# Mutating a minibinder against a hemerythrin domain protein

The target was a hemerythrin domain-containing protein from *Methanomassiliicoccus luminyensis*. The site was a largely nonpolar surface of helices and adjoining loops, with charged residues around its rim.

Target sequence: MCGAVRRPMMDLFEMIRKEHKEIMKATERLIGSDPADRVDTMGDLIVRALTHMSAEEHSIYPAIEQLQGVYRSIGLRNEEDHYMARAVLNDLLYKGLDHEHWTAKLQLLRDLFQRHMESEEDITFGAIAGHFTQEEINELADKYRKTQAELTRVGVPASTMANR

The starting binder had 81 residues and met the site with two helices: DEEEDEEEDEELIEELIEYMKKLFKEFKKELKKLKKEIKKAKKDDEKRRKLEEEYRRLASEAFKTFINAQDALMKILKRKR

Computed backbone of the complex, before any changes:
């Protein structure tokens, strides 16, 4: 289907997969960075990860949680993964960018992100596709975009985005 | 009722955003200042190390502030459910 049916906007699943890849790249870059570069690389991760997670929590997870049984549980599990990711990010900030456990905690965060994102892209996307019409999925994409846009209006902390 | 609450929420959002933009501008200004002081202290290892610690500490404060700001904004956005 090379270019035959192209929408001007990226669909919901494509947007989230792309953001997941960017978060994983930011995480790996931070793991590999020298202490001198940690401020910029940490900021990129925080902005990307928090904005993405909040956008999902305001769009797709409420929608999944309206479903019954195992599908509701999928949404609740995704929210718990986000809670744990936030807890690790906060602990990294409170202990400091040069703390001796910094690398180990960041590797834990990477493993959490990897497991969460693989499960989401497999199981959660399937639940959405199986229970919502294309129009409803487009509405979720709009809500994800709008939430993300609103959250980025807060600004960029420090010189984290490398807006050189 | 709902229209009035929605208008108040939009005003709160705008006030929060303007406040945070100003605050992050000040964080960036201070971080740039510290970076220049670190470069000036190249030959004084003790002074440079202390300045680098302060630089990372202030950056962490900015990140924590960003997290809190997004949490506050999310609370307002969730009231529309």
């Amino acid at each position: 289907m090379c270019g035959a049916v192209r929408r001007p906007m990226m669909d919901l699943f494509e947007m989230i997969r792309k953001e997941h890849k960017e978060i994983m790249k930011a995480t790996e870059r931070l793991i590999g960075s020298d202490p001198a570069d940690r401020v910029d690389t940490m900021g990129d991760l925080i902005v990307r990860a928090l904005t993405h997670m909040s956008a999902e929590e305001h769009s797709i997870y409420p929608a999944i949680e309206q479903l019954q049984g195992v599908y509701r549980s999928i949404g609740l599990r995704n929210e718990e993964d986000h809670y744990m990711a936030r807890a690790v990010l906060n602990d990294l900030l409170y202990k400091g960018l040069d703390h001796e456990h910094w690398t180990a905690k960041l590797q834990l965060l990477r493993d959490l992100f990897q497991r969460h994102m693989e499960s989401e892209e497999d199981i959660t996307f399937g639940a959405i596709a199986g229970h919502f019409t294309q129009e409803e999925i487009n509405e979720l994409a709009d809500k994800y975009r709008k939430t993300q846009a609103e959250l980025t209006r807060v600004g960029v902390p420090a010189s984290t985005m490398a807006n050189r | 009722d709902e229209e009035e609450d929605e208008e108040e929420d939009e005003e709160l959002i705008e006030e929060l955003i303007e406040y945070m933009k100003k605050l992050f501008k000040e964080f960036k200004k201070e971080l740039k200042k510290l970076k220049k002081e670190i470069k000036k202290a190249k030959k004084d290892d003790e002074k440079r190390r202390k300045l680098e610690e302060e630089y990372r500490r202030l950056a962490s404060e900015a990140f924590k502030t960003f997290i809190n700001a997004q949490d506050a904004l999310m609370k307002i956005l969730k009231r529309k459910r």

All structures and outcomes here were computed, so they are plausible predictions that no measurement has confirmed.

## 1. Ile17Met

Ile17Met, in helix 1, was predicted to bind much more weakly than the start, which remained the current lead. Isoleucine had rested against target Arg153, and methionine also reached Glu150 and Val154. However, binder Phe24, Leu31 and Phe63 lost contacts with the target's Val156–Ala158 loop, suggesting that the longer side chain disturbed the fit.

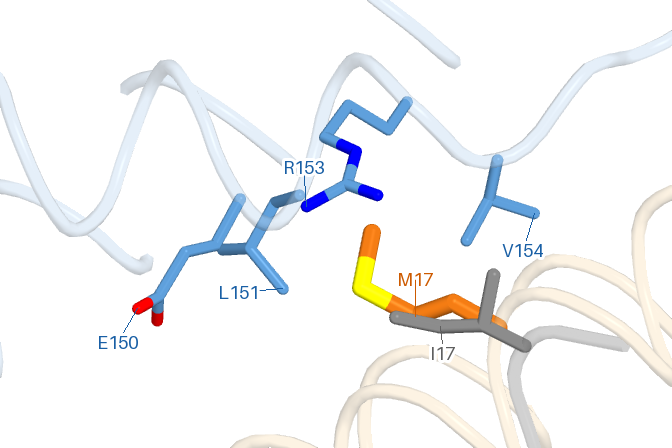
Ile17Met near target Glu150, Arg153 and Val154, with the old side chain gray, the new one orange and target residues blue. Each close-up shows one of several predicted models, with close polar atoms joined by dashes; only those that persist from model to model count as bonds in the text.

## 2. Phe24Leu, Ala59Val, Phe66Trp, Lys78Arg

These four mutations left computed binding about level and were not kept. Binder Trp66 hydrogen-bonded to the backbone of target Gly155 but left Ile46, and binder Arg78 formed a salt bridge with target Glu57. The binder's smaller Leu24 covered less of the target loop, while its Val59 still met target Val39. Gains and losses may have cancelled.

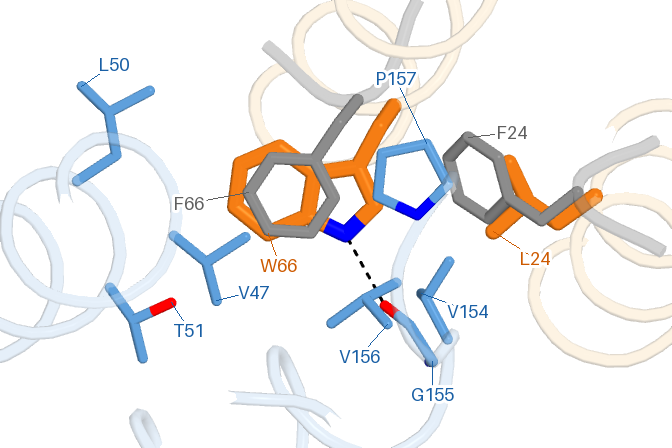
Phe66Trp and Phe24Leu with target Val47, Leu50 and Val154 through Pro157.

## 3. Lys21Pro, Lys35Trp, Ala59Val, Phe66Tyr

This combination was expected to reduce affinity and was dropped. Binder Tyr66 and Val59 kept their predecessors' partners, and Trp35 found no steady contact. Binder Pro21 touched target Val154, but proline lacks the backbone hydrogen that a helix uses and may have strained helix 1. No mutation was isolated as the cause.

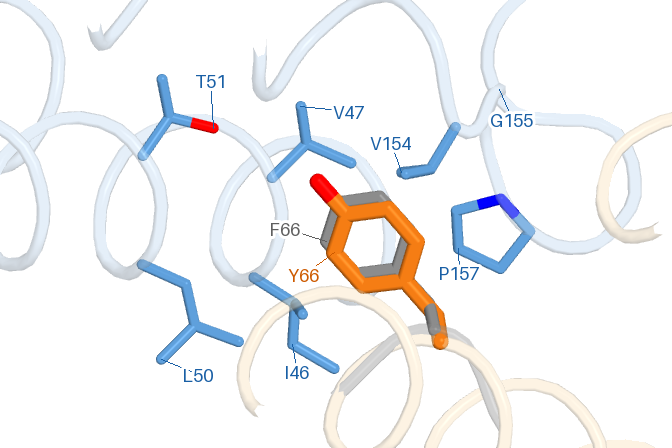
Phe66Tyr among target Ile46, Val47, Leu50, Val154 and Pro157.

## 4. Tyr55Ile, Leu77Gln

Computed binding went down with Tyr55Ile and Leu77Gln, so the start stayed in place. On helix 2, the shorter Ile55 only grazed target Val39, where tyrosine had packed. Binder Gln77 exchanged packing against target Glu150 for a hydrogen bond, which perhaps did not repay the lost nonpolar contact.

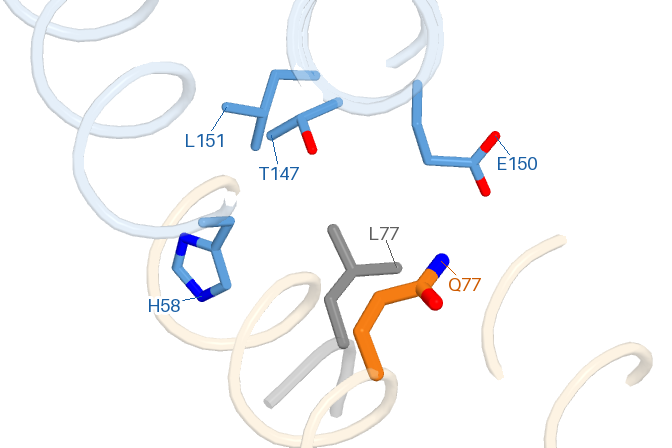
Leu77Gln beside target His58, Thr147, Glu150 and Leu151.

## 5. Arg81Asp

Arg81Asp was predicted to bind more tightly and became the current lead. At the binder's C-terminus, arginine had lain against target His58 and Pro62, with its positive charge close to Lys143. Aspartate formed a salt bridge with that lysine and a hydrogen bond to target His58. Turning repulsion into attraction probably explained the gain.

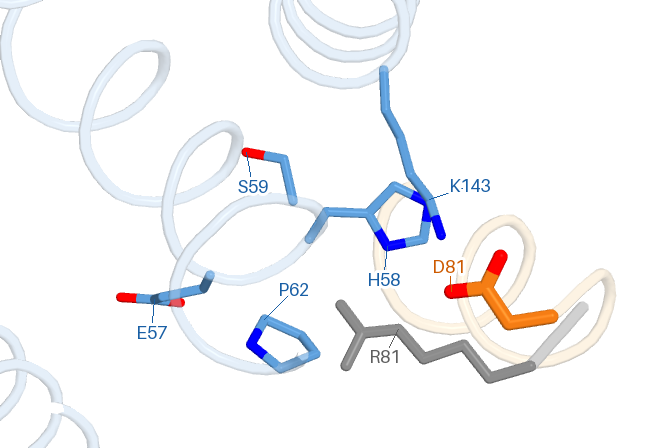
Arg81Asp near target His58, Pro62 and Lys143.

## 6. Ala62Ser, Gln70Val

Together, Ala62Ser and Gln70Val were expected to enhance affinity, and both were carried forward. In helix 2, Ser62 stayed against target Pro157. Binder Val70 gave up glutamine's hydrogen bonds to target Thr51 and the Leu151 backbone, yet still packed against Leu151. A compact nonpolar group may have been cheaper to bury there, although the serine could also have contributed.

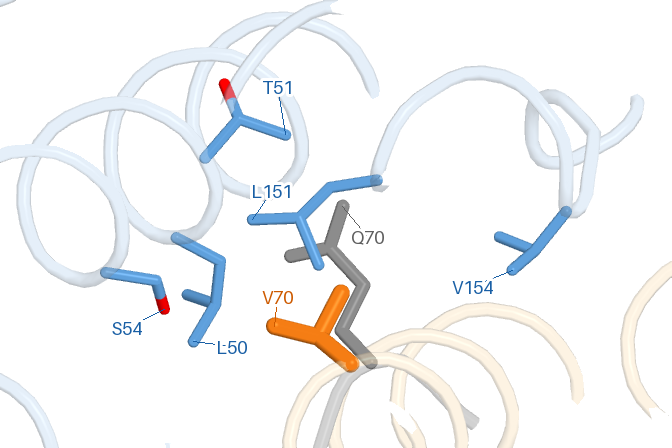
Gln70Val facing target Leu50, Thr51, Ser54 and Leu151.

## 7. Met20Gln

Met20Gln made little difference to predicted affinity and was not adopted. Both side chains reached from helix 1 to target Val154, so similar length seemed enough to preserve the contact.

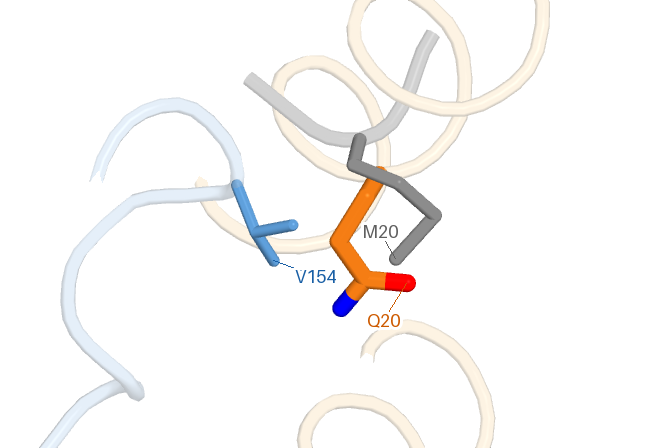
Met20Gln next to target Val154.

## 8. Phe63Ile, Lys64Arg, Phe66Asp, Leu73Tyr

Computed binding went down sharply with these helix 2 mutations, and they were discarded. Binder Phe66 had nestled among target Ile46, Val47, Val154 and Pro157, whereas aspartate met only Gly155. Binder Ile63 lost target Val39 and Pro157. The new arginine retained target Leu93, and the tyrosine added target Val154. Placing a charge in a nonpolar pocket was the likeliest cost, though it was not tested alone.

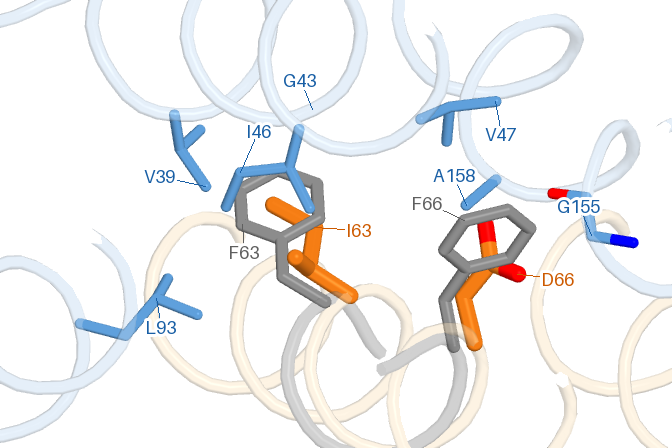
Phe63Ile and Phe66Asp with target Val39, Ile46, Val47, Leu93 and Gly155.

## 9. Glu10Gln, Lys28Gln, Phe63Met, Lys64Leu

This variant was predicted to bind more tightly and took over as the current lead. Binder Lys64 had touched only target Leu93, but leucine also covered Asn90 and Tyr94, plausibly a better match for that partly nonpolar patch. Binder Met63 preserved the phenylalanine's contacts. On helix 1, Gln10 made no steady contact, and Gln28 added target Asn163 to Ala158. The individual contributions were not separated.

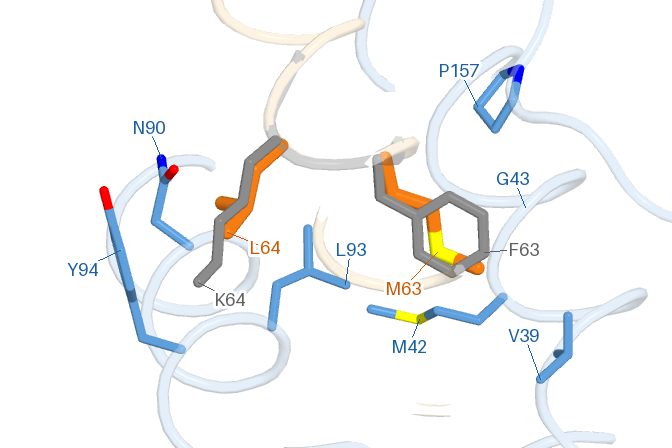
Phe63Met and Lys64Leu against target Val39, Met42, Asn90, Leu93 and Tyr94.

## 10. Ile67Met

Predicted binding held steady with Ile67Met, so isoleucine stayed. Methionine kept target Ile46 and Leu50 and extended to Leu89 and Asn90. Its helix 2 neighbor Leu64 lost target Tyr94, possibly offsetting the extra reach.

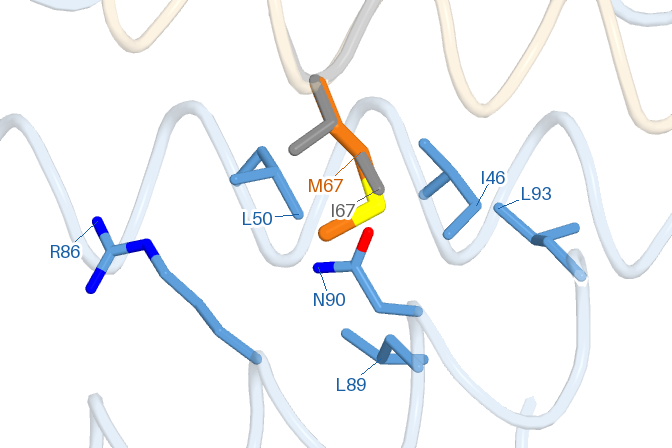
Ile67Met among target Ile46, Leu50, Leu89 and Asn90.

## 11. Glu7Ala

Glu7Ala was expected to leave affinity essentially unchanged and was not retained. Neither residue, early in helix 1, had any lasting contact with the target.

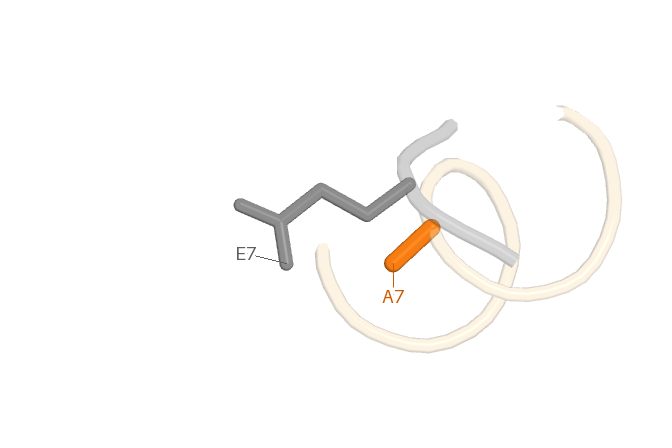
Glu7Ala, with no target residue near enough to draw.

## 12. Leu64Gly

Leu64Gly was predicted to bind more weakly, and leucine was kept. Glycine lost target Asn90 and Tyr94 and only brushed Leu93. This step supported a role for the leucine's packing, although glycine may also have loosened helix 2.

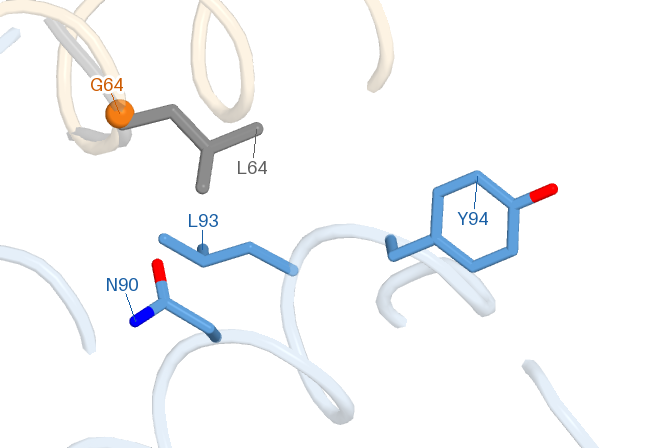
Leu64Gly opposite target Asn90, Leu93 and Tyr94.

## 13. Glu14Asp

Computed binding hardly moved with Glu14Asp, and the current lead stood. The shorter acid on helix 1 maintained the salt bridge to target Arg153. It no longer sat close to the like charge of target Glu150, but that brought no evident benefit.

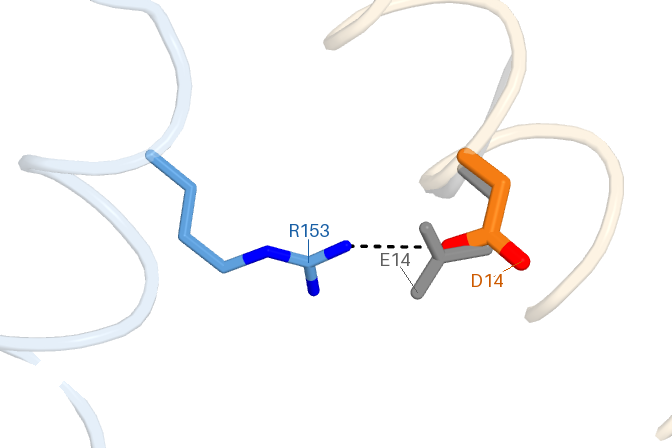
Glu14Asp beside target Arg153.

## 14. Lys35Gln

Lys35Gln was predicted to bind about as tightly as the current lead and was set aside. The helix 1 lysine had hydrogen-bonded to target Thr160, while glutamine merely skimmed Asn163. That bond apparently contributed little.

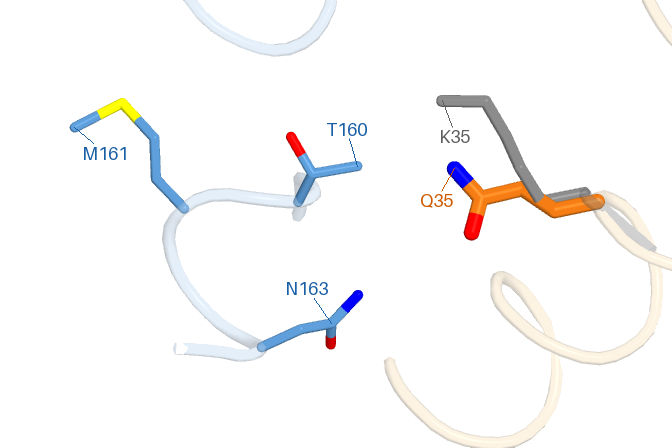
Lys35Gln near target Thr160, Met161 and Asn163.

## 15. Ile17Asp, Gln28Asn, Leu31Trp, Ile67Tyr

These mutations were expected to reduce affinity greatly and were rejected. The variant could not be placed reliably on the target, so no new contacts could explain the result. Previously, binder Ile17 had lain on target Arg153 and Val154, binder Gln28 and Leu31 on target Ala158, and binder Ile67 on target Ile46 and Leu50. Added charge or bulk may have disrupted that packing.

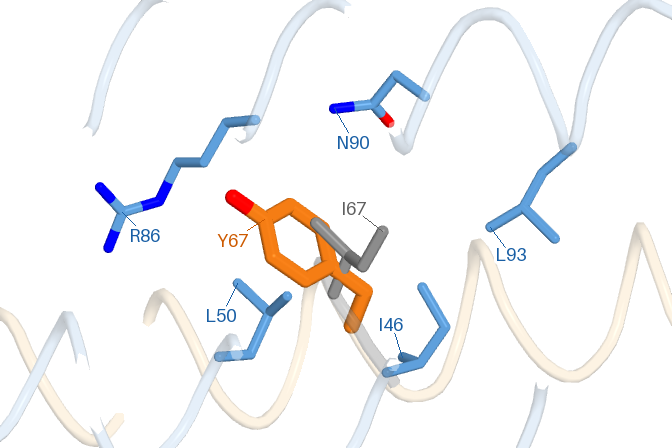
Ile67Tyr, with the variant laid onto the earlier design's pose, near target Ile46, Leu50, Arg86, Asn90 and Leu93.

## 16. Phe24Leu, Leu31Ile, Lys35Ser, Ala69Gly

Computed binding was roughly unchanged by this set, which was not carried forward. Binder Leu24 kept target Gly155 and Val156 but lost Val154 and Pro157. Binder Ile31 still met target Ala158, while the new serine and glycine made little or no contact. A hydrogen bond gained between binder Gln28 and the backbone of target Ser159 may have compensated.

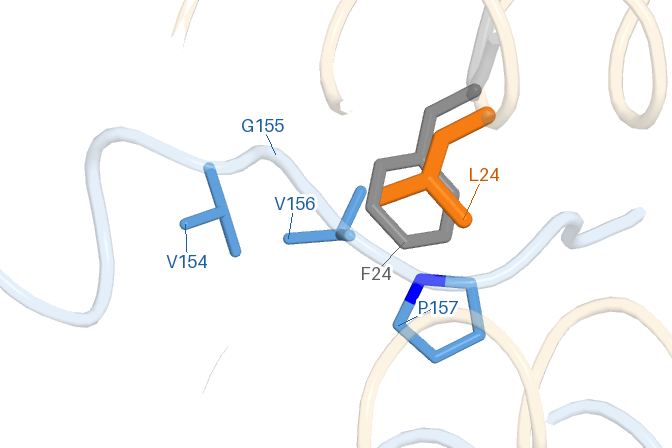
Phe24Leu over target Val154, Gly155, Val156 and Pro157.

## The final design

The best design came from step 9 and was predicted to bind far more tightly than the start, with a confidently modelled interface. It carried Glu10Gln, Lys28Gln, Ala62Ser, Phe63Met, Lys64Leu, Gln70Val and Arg81Asp.

Final sequence: DEEEDEEEDQELIEELIEYMKKLFKEFQKELKKLKKEIKKAKKDDEKRRKLEEEYRRLASESMLTFINAVDALMKILKRKD

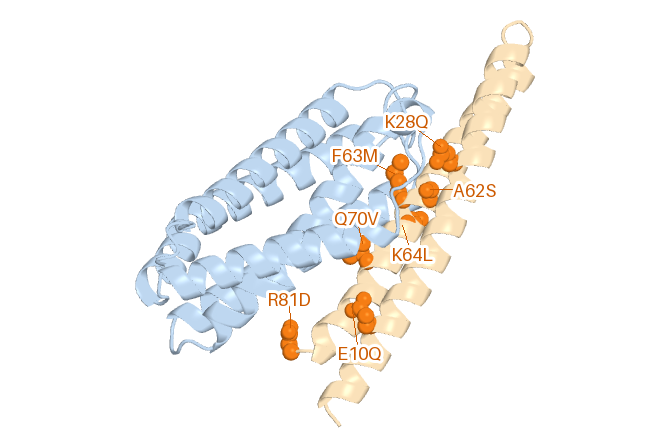
The final complex, with the target pale blue, the binder pale orange and side chains that differ from the start as orange spheres.

## What this target wanted from a binder

The predictions favored a nonpolar face on binder helix 2. It had an aromatic ring at 66 between target Ile46, Val47 and Pro157, methionine or phenylalanine at 63, leucine at 64 against target Leu93 and Tyr94, and isoleucine or methionine at 67. Valine at 70 was favored together with serine at 62, as was an acid at 81 facing target Lys143.

On binder helix 1, the predictions preferred isoleucine to methionine at 17. They accepted either acid at 14, opposite target Arg153, and phenylalanine or leucine at 24, against the target loop. Binder positions 7, 20 and 35 tolerated the single mutations tried.

The clearest things to avoid in the binder were methionine at 17, glycine at 64 and a positive charge at 81. Combined mutations also argued, less directly, against charge at 17 or 66, bulky rings at 31 or 67, proline within helix 1, and reduced packing at 55 and 77.